User: The target is a protease from actinomycetes, possibly just one domain of it, and the binder is a 72-residue minibinder.

Target sequence: MTRTLVAGIGNIFLGDDGFGVETARRLAGGRLPEHVEVADIGVRGVHLAYQLLDGYDTLVLVDATARGEAPGTLYVIEYDGPGADPGAVPAIDGHRMTPDTVLALLDTLCAGTGGRPPRRTLIVGCEPASVEEGIGLSPPVSDAVPEAVRLIEELLRDGEPSTAPAGAAEAPPAR

Starting binder: MKYYFYLYDENGDLRSALSADLSDKKLKEILEGLKKQGYEFVYEIETDNSIYIILEDDNNELYELDIIFEKR

Predicted structure:
Amino acid sequence: MTRTLVAGIGNIFLGDDGFGVETARRLAGGRLPEHVEVADIGVRGVHLAYQLLDGYDTLVLVDATARGEAPGTLYVIEYDGPGADPGAVPAIDGHRMTPDTVLALLDTLCAGTGGRPPRRTLIVGCEPASVEEGIGLSPPVSDAVPEAVRLIEELLRDGEPSTAPAGAAEAPPAR
Amino acid sequence: MKYYFYLYDENGDLRSALSADLSDKKLKEILEGLKKQGYEFVYEIETDNSIYIILEDDNNELYELDIIFEKR
């Protein structure tokens, strides 16, 4: 029995930081599989971490993600867990909320409560052009929202278990 | 002027917030930006130190936006 949560995070008052919220709103307006829940989290990272204690198998975090590529570039990142050294306790505030801070808080809560994190966590990110004060997505990020919706819908439809990870892990280099 | 924005969903849960010194022009730009993002202003009241707006999004979900400022 699979439970999947798609969570849009970000502050809509900070330009492209609203990407995750807008994508979640678009997904919520569409057709979703029965096992999929969509949440417009916004800046409620602490609330999301507590919601995750309720027992989801798959988490898809949707957020603006700066990796130095062209604005509007989409990423699918599989979170491999906290790693050997997760570093300092993240600061959570209402101006910028990131997947890393939510996941770090979740790990802390699981350790304290005996809860389990999701078995699989994916981050669907979009390279921002600007996160300055203002409402609205920049043109390249706004253009990426429909693409992100399609990407997420495909990920959810292809959610059957597989012995091979999605794409990247099964693509050995050509000679 | 110092503005405080609080966006709540129908259940009273905070969805987004901003605290910033903004010009009146920037305030107008933020409000117009919400409309461009698909938030319809269903109801709006201004008092001496606040603006209260009920918003409806493209999924017919309702939100309350409180904008608080010291103007007088």
């Amino acid at each position: 029995m699979t439970r999947t949560l798609v969570a849009g995070i970000g502050n809509i008052f900070l330009g492209d930081d609203g990407f995750g919220v807008e994508t979640a709103r678009r997904l919520a307006g569409g057709r979703l599989p029965e096992h999929v829940e969509v949440a417009d989290i916004g800046v409620r990272g602490v609330h999301l971490a507590y919601q995750l204690l309720d027992g989801y198998d798959t988490l898809v975090l949707v957020d603006a993600t700066a990796r130095g590529e062209a604005p509007g570039t989409l990423y699918v990142i599989e979170y491999d867990g906290p790693g050997a050294d997760p570093g300092a306790v993240p600061a959570i505030d209402g101006h910028r909320m990131t997947p890393d801070t939510v996941l770090a808080l979740l790990d802390t809560l699981c350790a304290g409560t005996g809860g389990r994190p999701p078995r699989r966590t994916l981050i669907v990110g979009c390279e921002p052009a600007s996160v300055e004060e203002g409402i609205g997505l920049s043109p390249p990020v706004s253009d990426a929202v429909p693409e992100a919706v399609r990407l997420i819908e495909e990920l959810l439809r292809d959610g059957e278990p597989s012995t091979a990870p999605a794409g990247a892990a099964e693509a050995p280099p050509a000679r | 002027m110092k503005y405080y924005f609080y966006l709540y969903d129908e259940n009273g849960d905070l969805r987004s917030a901003l605290s910033a010194d903004l010009s009146d022009k920037k305030l107008k730009e933020i409000l117009e930006g919400l409309k461009k993002q698909g938030y319809e202003f269903v109801y709006e009241i201004e008092t001496d130190n606040s603006i209260y707006i009920i918003l409806e999004d493209d999924n017919n979900e309702l939100y309350e936006l409180d904008i608080i400022f010291e103007k007088r």

What is the site like?

Reply: It is mostly loops, including the target's Asn11 to Leu14, Ile41 to Arg44 and Glu133 to Gly136. The binder's second strand makes backbone hydrogen bonds there, with its first strand and a helix packing alongside. All structures and binding effects here are computed rather than measured, and may be mistaken.

User: In the first trial, does L22V hurt binding? The binder's Leu22, on the second strand, grazes the target's Glu133.

Reply: No, predicted binding is essentially unchanged. Val22 has no steady target contact, while the binder's Ser16 picks up packing on the target's Asn11. The lost touch probably matters little, and the starting design remains the incumbent.

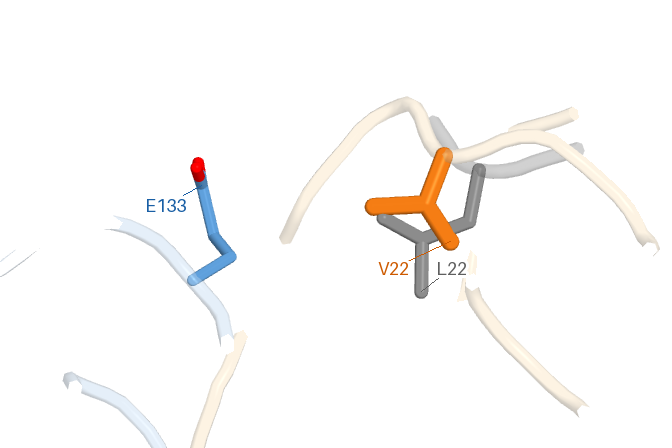
L22V near the target's Glu133, with the old side chain gray, the new one orange and target residues blue. The close-ups each come from a single predicted structure, whose polar contacts are dashed; the text follows the consensus of the predictions, so the two can differ.

User: What happens to affinity with S16A? Ser16, on the same strand, hydrogen-bonds to the backbone of the target's Ile12 and packs on Phe13.

Reply: Predicted affinity rises, and this becomes the incumbent. Ala16 gives up the hydrogen bond but still packs on Phe13. A small nonpolar group probably suits this spot beside the aromatic ring better than a hydroxyl, which is costly to strip of water.

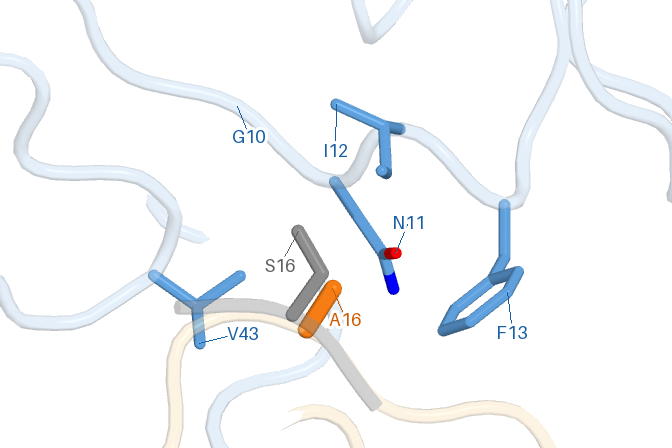
S16A with the target's Asn11, Ile12, Phe13 and Val43.

User: Would L65K make the binder better? Leu65, on its fifth strand, only brushes the target's Phe13.

Reply: Probably not; it looks far worse, and no reliable bound arrangement emerges. With so little target contact to lose, the cause may be a charge placed in the binder's own hydrophobic packing.

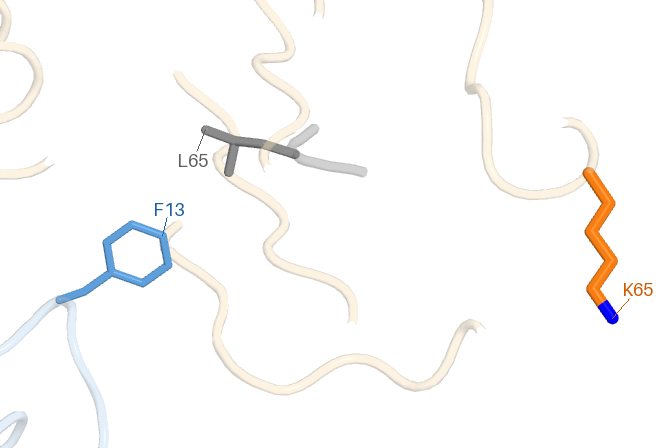
L65K laid onto the earlier design's pose, beside the target's Phe13.

User: Is the interaction likely to be reinforced by L65M, at that same leucine?

Reply: No, it is likely undermined. Met65 does pack on the target's Phe13, so added contact is not enough. Leucine's branched shape may fit better than a flexible methionine.

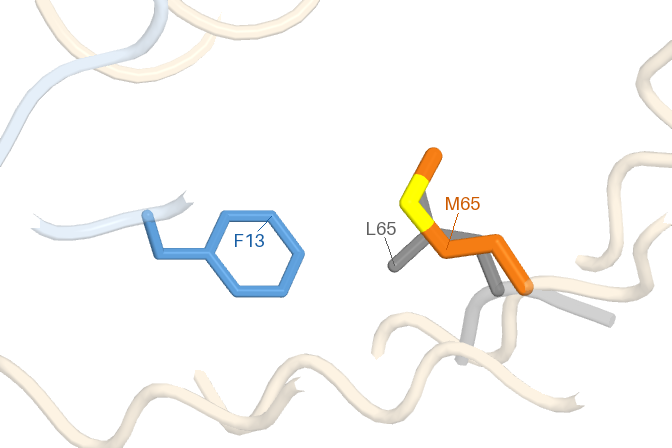
L65M beside the target's Phe13.

User: Is D9E harmful or helpful to the complex? In the incumbent, the binder's loop residue Asp9 forms a salt bridge with the target's Arg44.

Reply: Harmful, by prediction. Glu9 keeps the bridge, but the binder's Arg15 stops packing on Arg44, and its Asp57 loses a salt bridge with the target's Arg25. The longer side chain may hold the charge pair at the expense of the surrounding fit.

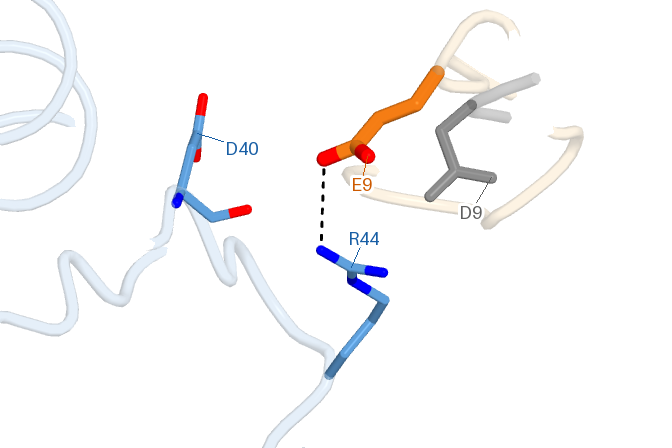
D9E with the target's Asp40 and Arg44.

User: Does L18I hurt binding? Leu18, on the binder's second strand, packs on the target's Phe13 and Glu133.

Reply: Yes, it is predicted to hurt. Ile18 keeps those partners and reaches the target's Leu14, but the binder's Ile30 comes off Phe13. Branching closer to the backbone may disturb the cluster around that ring.

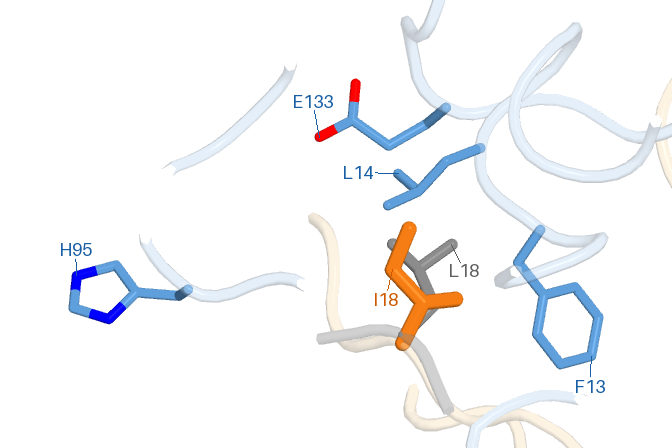
L18I with the target's Phe13, Leu14, His95 and Glu133.

User: What happens to affinity when A17E is introduced? The binder's Ala17 makes a backbone hydrogen bond to the target's Asn11.

Reply: Computed affinity rises, so A17E joins S16A in the incumbent. Glu17 keeps the backbone bond, while the binder's Ile30 loses contact with the target's Ile135. These contacts don't explain the gain, though the nearby target His95 could offer glutamate a polar partner.

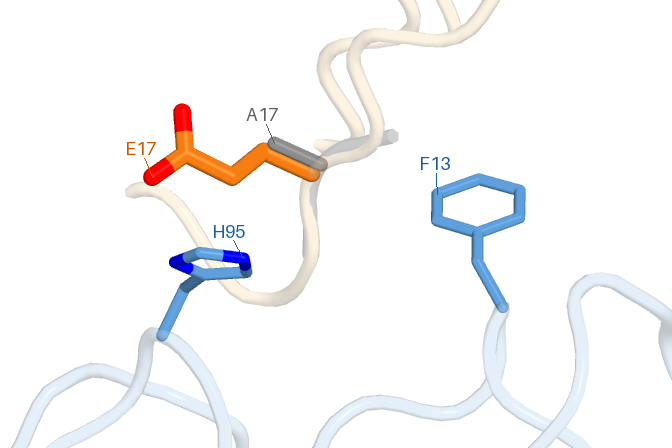
A17E with the target's Phe13 and His95.

User: Would L18S make the binder better? It replaces the leucine lying against the target's Phe13 and Glu133.

Reply: Probably not; it looks much worse, with no dependable prediction of how the binder sits. Serine is small and polar, and probably leaves a gap beside Phe13. Together with isoleucine, this suggests that both nonpolar bulk and shape matter here.

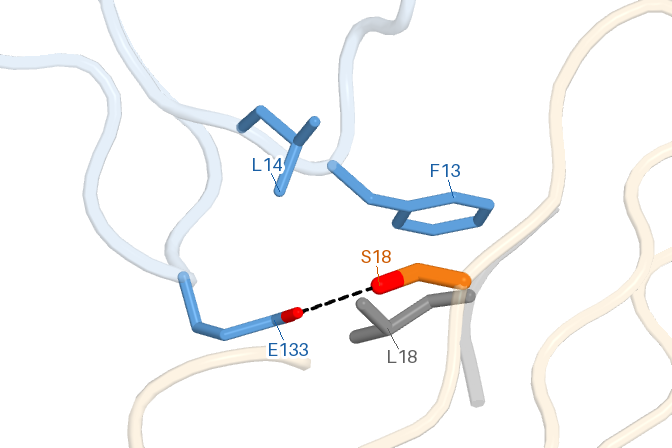
L18S with the target's Phe13, Leu14 and Glu133.

User: Is the interaction likely to be reinforced by D13K? The binder's Asp13, in a loop, packs on the target's Arg44 and forms a salt bridge with it.

Reply: No, it is likely weakened. Lys13 packs on the target's His47 instead, and the binder's Ile30 regains Ile135. Neither seems to make up for replacing an attraction to Arg44 with a like charge.

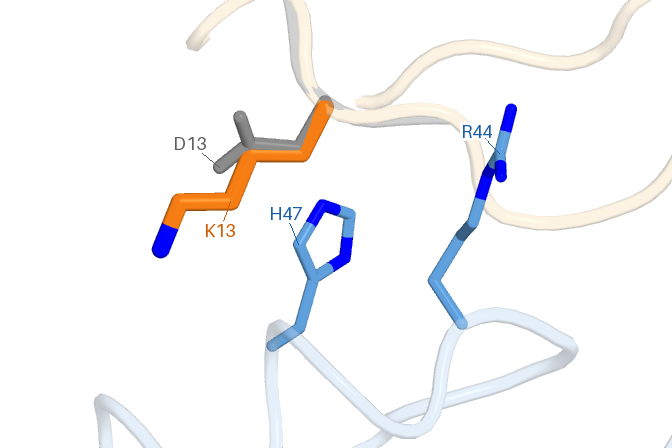
D13K with the target's Arg44 and His47.

User: Is A16N harmful or helpful? The binder's Ala16 currently rests on the target's Phe13.

Reply: Very harmful, in the model. Asn16 packs on Ile12 and Phe13 and hydrogen-bonds to the Ile12 backbone, as serine did. However, the binder's Asp9 and Asp13 both lose their hold on the target's Arg44. The larger polar group probably crowds the spot and shifts the binder. Alanine outperforms both residues that offer the hydrogen bond.

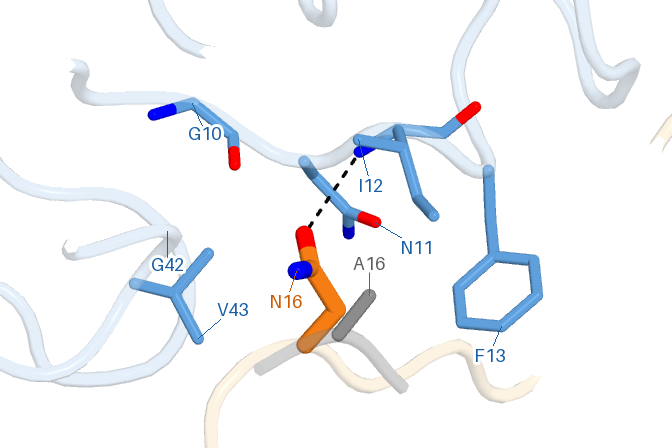
A16N with the target's Asn11, Ile12, Phe13, Gly42 and Val43.

User: Does F5Y hurt binding? Phe5, on the binder's first strand, packs on the target's Phe13.

Reply: Yes, predicted binding suffers badly. Tyr5 still packs on Phe13, but the binder's Asp9 and Asp13 again let go of Arg44. The added hydroxyl may be hard to accommodate in this nonpolar cluster, displacing the loop that follows.

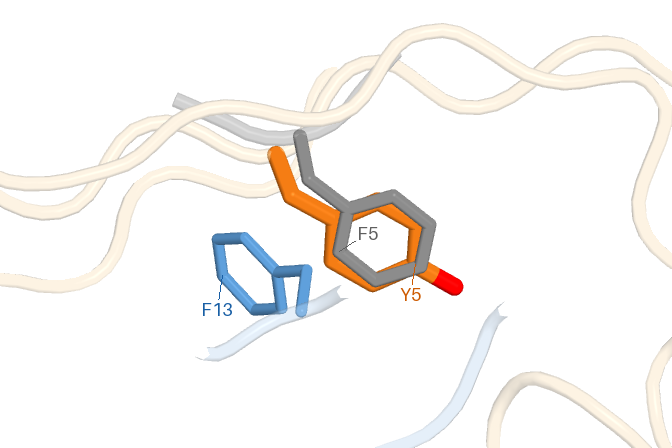
F5Y beside the target's Phe13.

User: What happens to affinity with R15Y? Arg15, on the binder's second strand, packs on the target's Asp40 and Arg44, close to the latter's like charge. It has a salt bridge with Asp40, a hydrogen bond to that residue's backbone, and a backbone-to-backbone bond with Val43.

Reply: Predicted affinity rises sharply, and the mutation enters the incumbent. Tyr15 keeps the Val43 bond, hydrogen-bonds to Asp40, and packs on Ile12, Asp40, Ile41, Gly42 and Arg44. The binder's Leu34 also reaches the target's Phe13. The ring probably fills the site better while removing repulsion from Arg44. That appears to outweigh losing the salt bridges from binder positions 13 and 15, and the bond from its Asn59 to the target's Arg25 backbone.

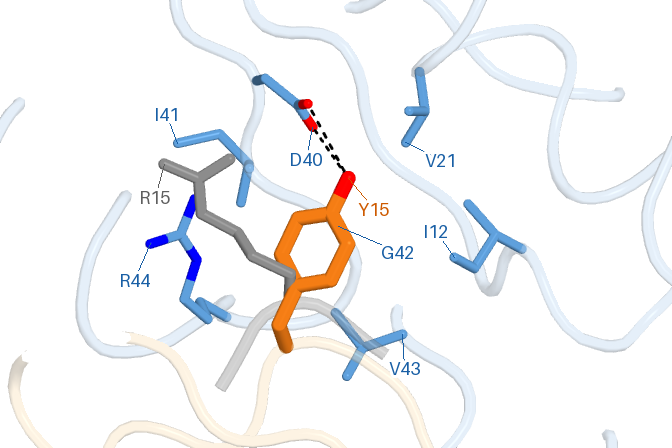
R15Y with the target's Ile12, Asp40, Ile41, Gly42, Val43 and Arg44.

User: Would L65A make the binder better? Leu65 still has only a glancing contact with the target's Phe13.

Reply: Probably not; it looks worse. Ala65 has no lasting target contact, although the binder's Ile30 returns to Ile135. Since lysine, methionine and alanine all fall short, leucine probably supports the binder's packing behind the interface.

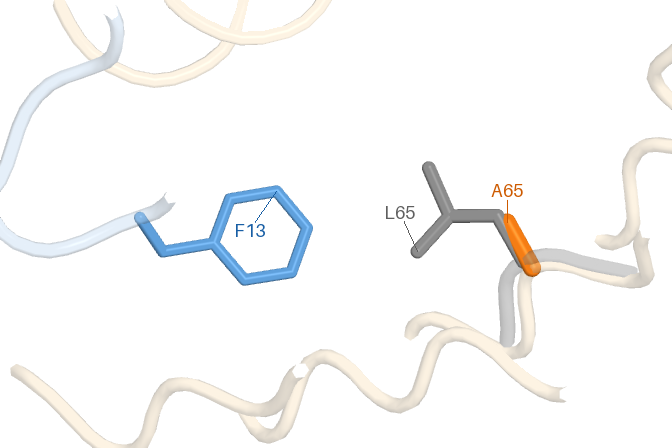
L65A near the target's Phe13.

User: Is the interaction likely to be reinforced by Q37K? Gln37, in the binder's helix, packs on the target's Ile135.

Reply: No, it is likely left as is, and the incumbent stays. Lys37 keeps that packing and adds a salt bridge with the target's Glu22. A charge pair at the rim may gain little over each partner's interactions with water.

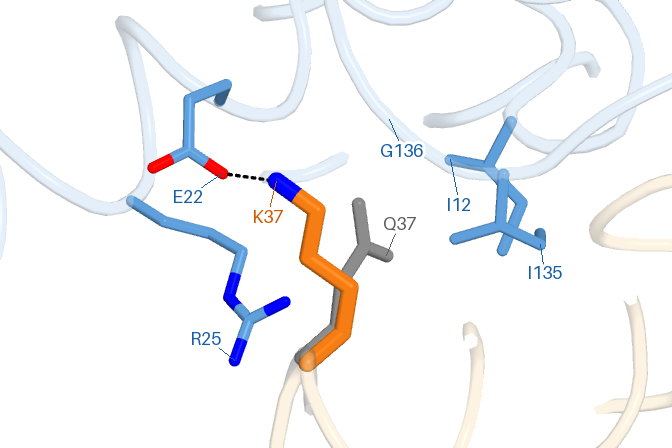
Q37K with the target's Glu22, Arg25, Ile135 and Gly136.

User: Is D21G harmful or helpful? Asp21, on the binder's second strand, has no steady contact with the target.

Reply: It is predicted to be very harmful. Gly21 makes no steady contact either. The binder's Ala20 loses its packing on the target's Glu133, while its Leu18 gains Leu14. Glycine's flexibility may loosen the strand that carries much of the interface.

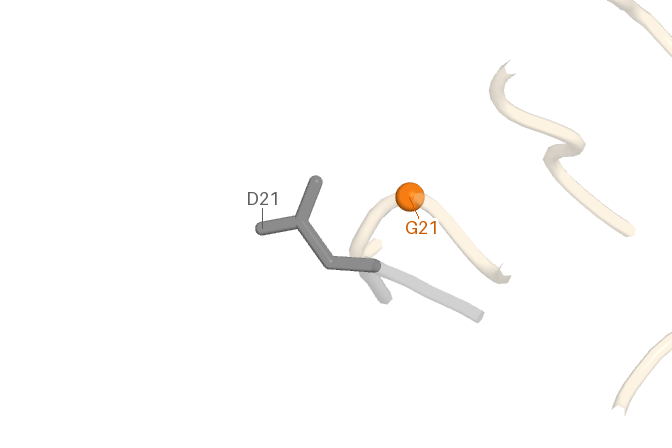
D21G, with no target residue close enough to be drawn.

User: Which design is best overall?

Reply: The one carrying R15Y+S16A+A17E, predicted to be far better than the start, with a confidently modelled interface. In this complex its Glu17 packs on and hydrogen-bonds to the target's His95, which may account for that mutation's benefit.

Final binder: MKYYFYLYDENGDLYAELSADLSDKKLKEILEGLKKQGYEFVYEIETDNSIYIILEDDNNELYELDIIFEKR

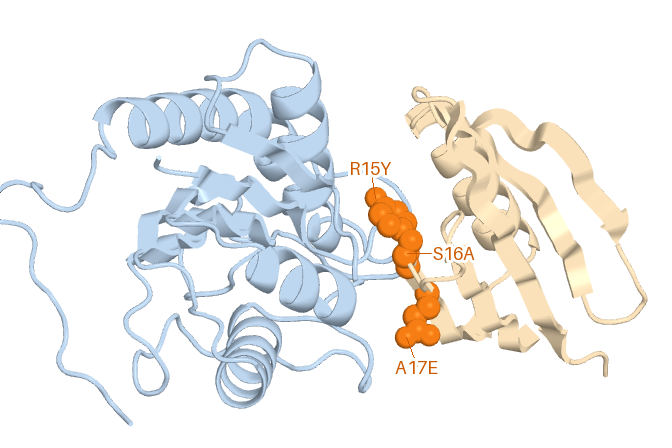
The whole final complex, with the target pale blue, the binder pale orange and the side chains that differ from the start as orange spheres.

User: So what does this target want from a binder?

Reply: The predictions favor a nonpolar cradle for the target's Phe13, built from the binder's Phe5, Leu7, Ala16, Leu18, Ile30 and Leu34. Fit appears strict: phenylalanine at 5, a small alanine at 16, and leucine at 18 and at the supporting position 65.

They also favor a strand whose backbone bonds to the target's Val43 and Asn11, with tyrosine at binder position 15 against Asp40 through Arg44, and glutamate at 17 beside His95. Aspartates at 9 and 13 suit the target's Arg44, while the mutations tried at 22 and 37 make little difference.

They argue against positive charge near Arg44, polar groups in the Phe13 cradle, and glycine at binder position 21. An extra contact is no guarantee of improvement, because the fit around it can suffer.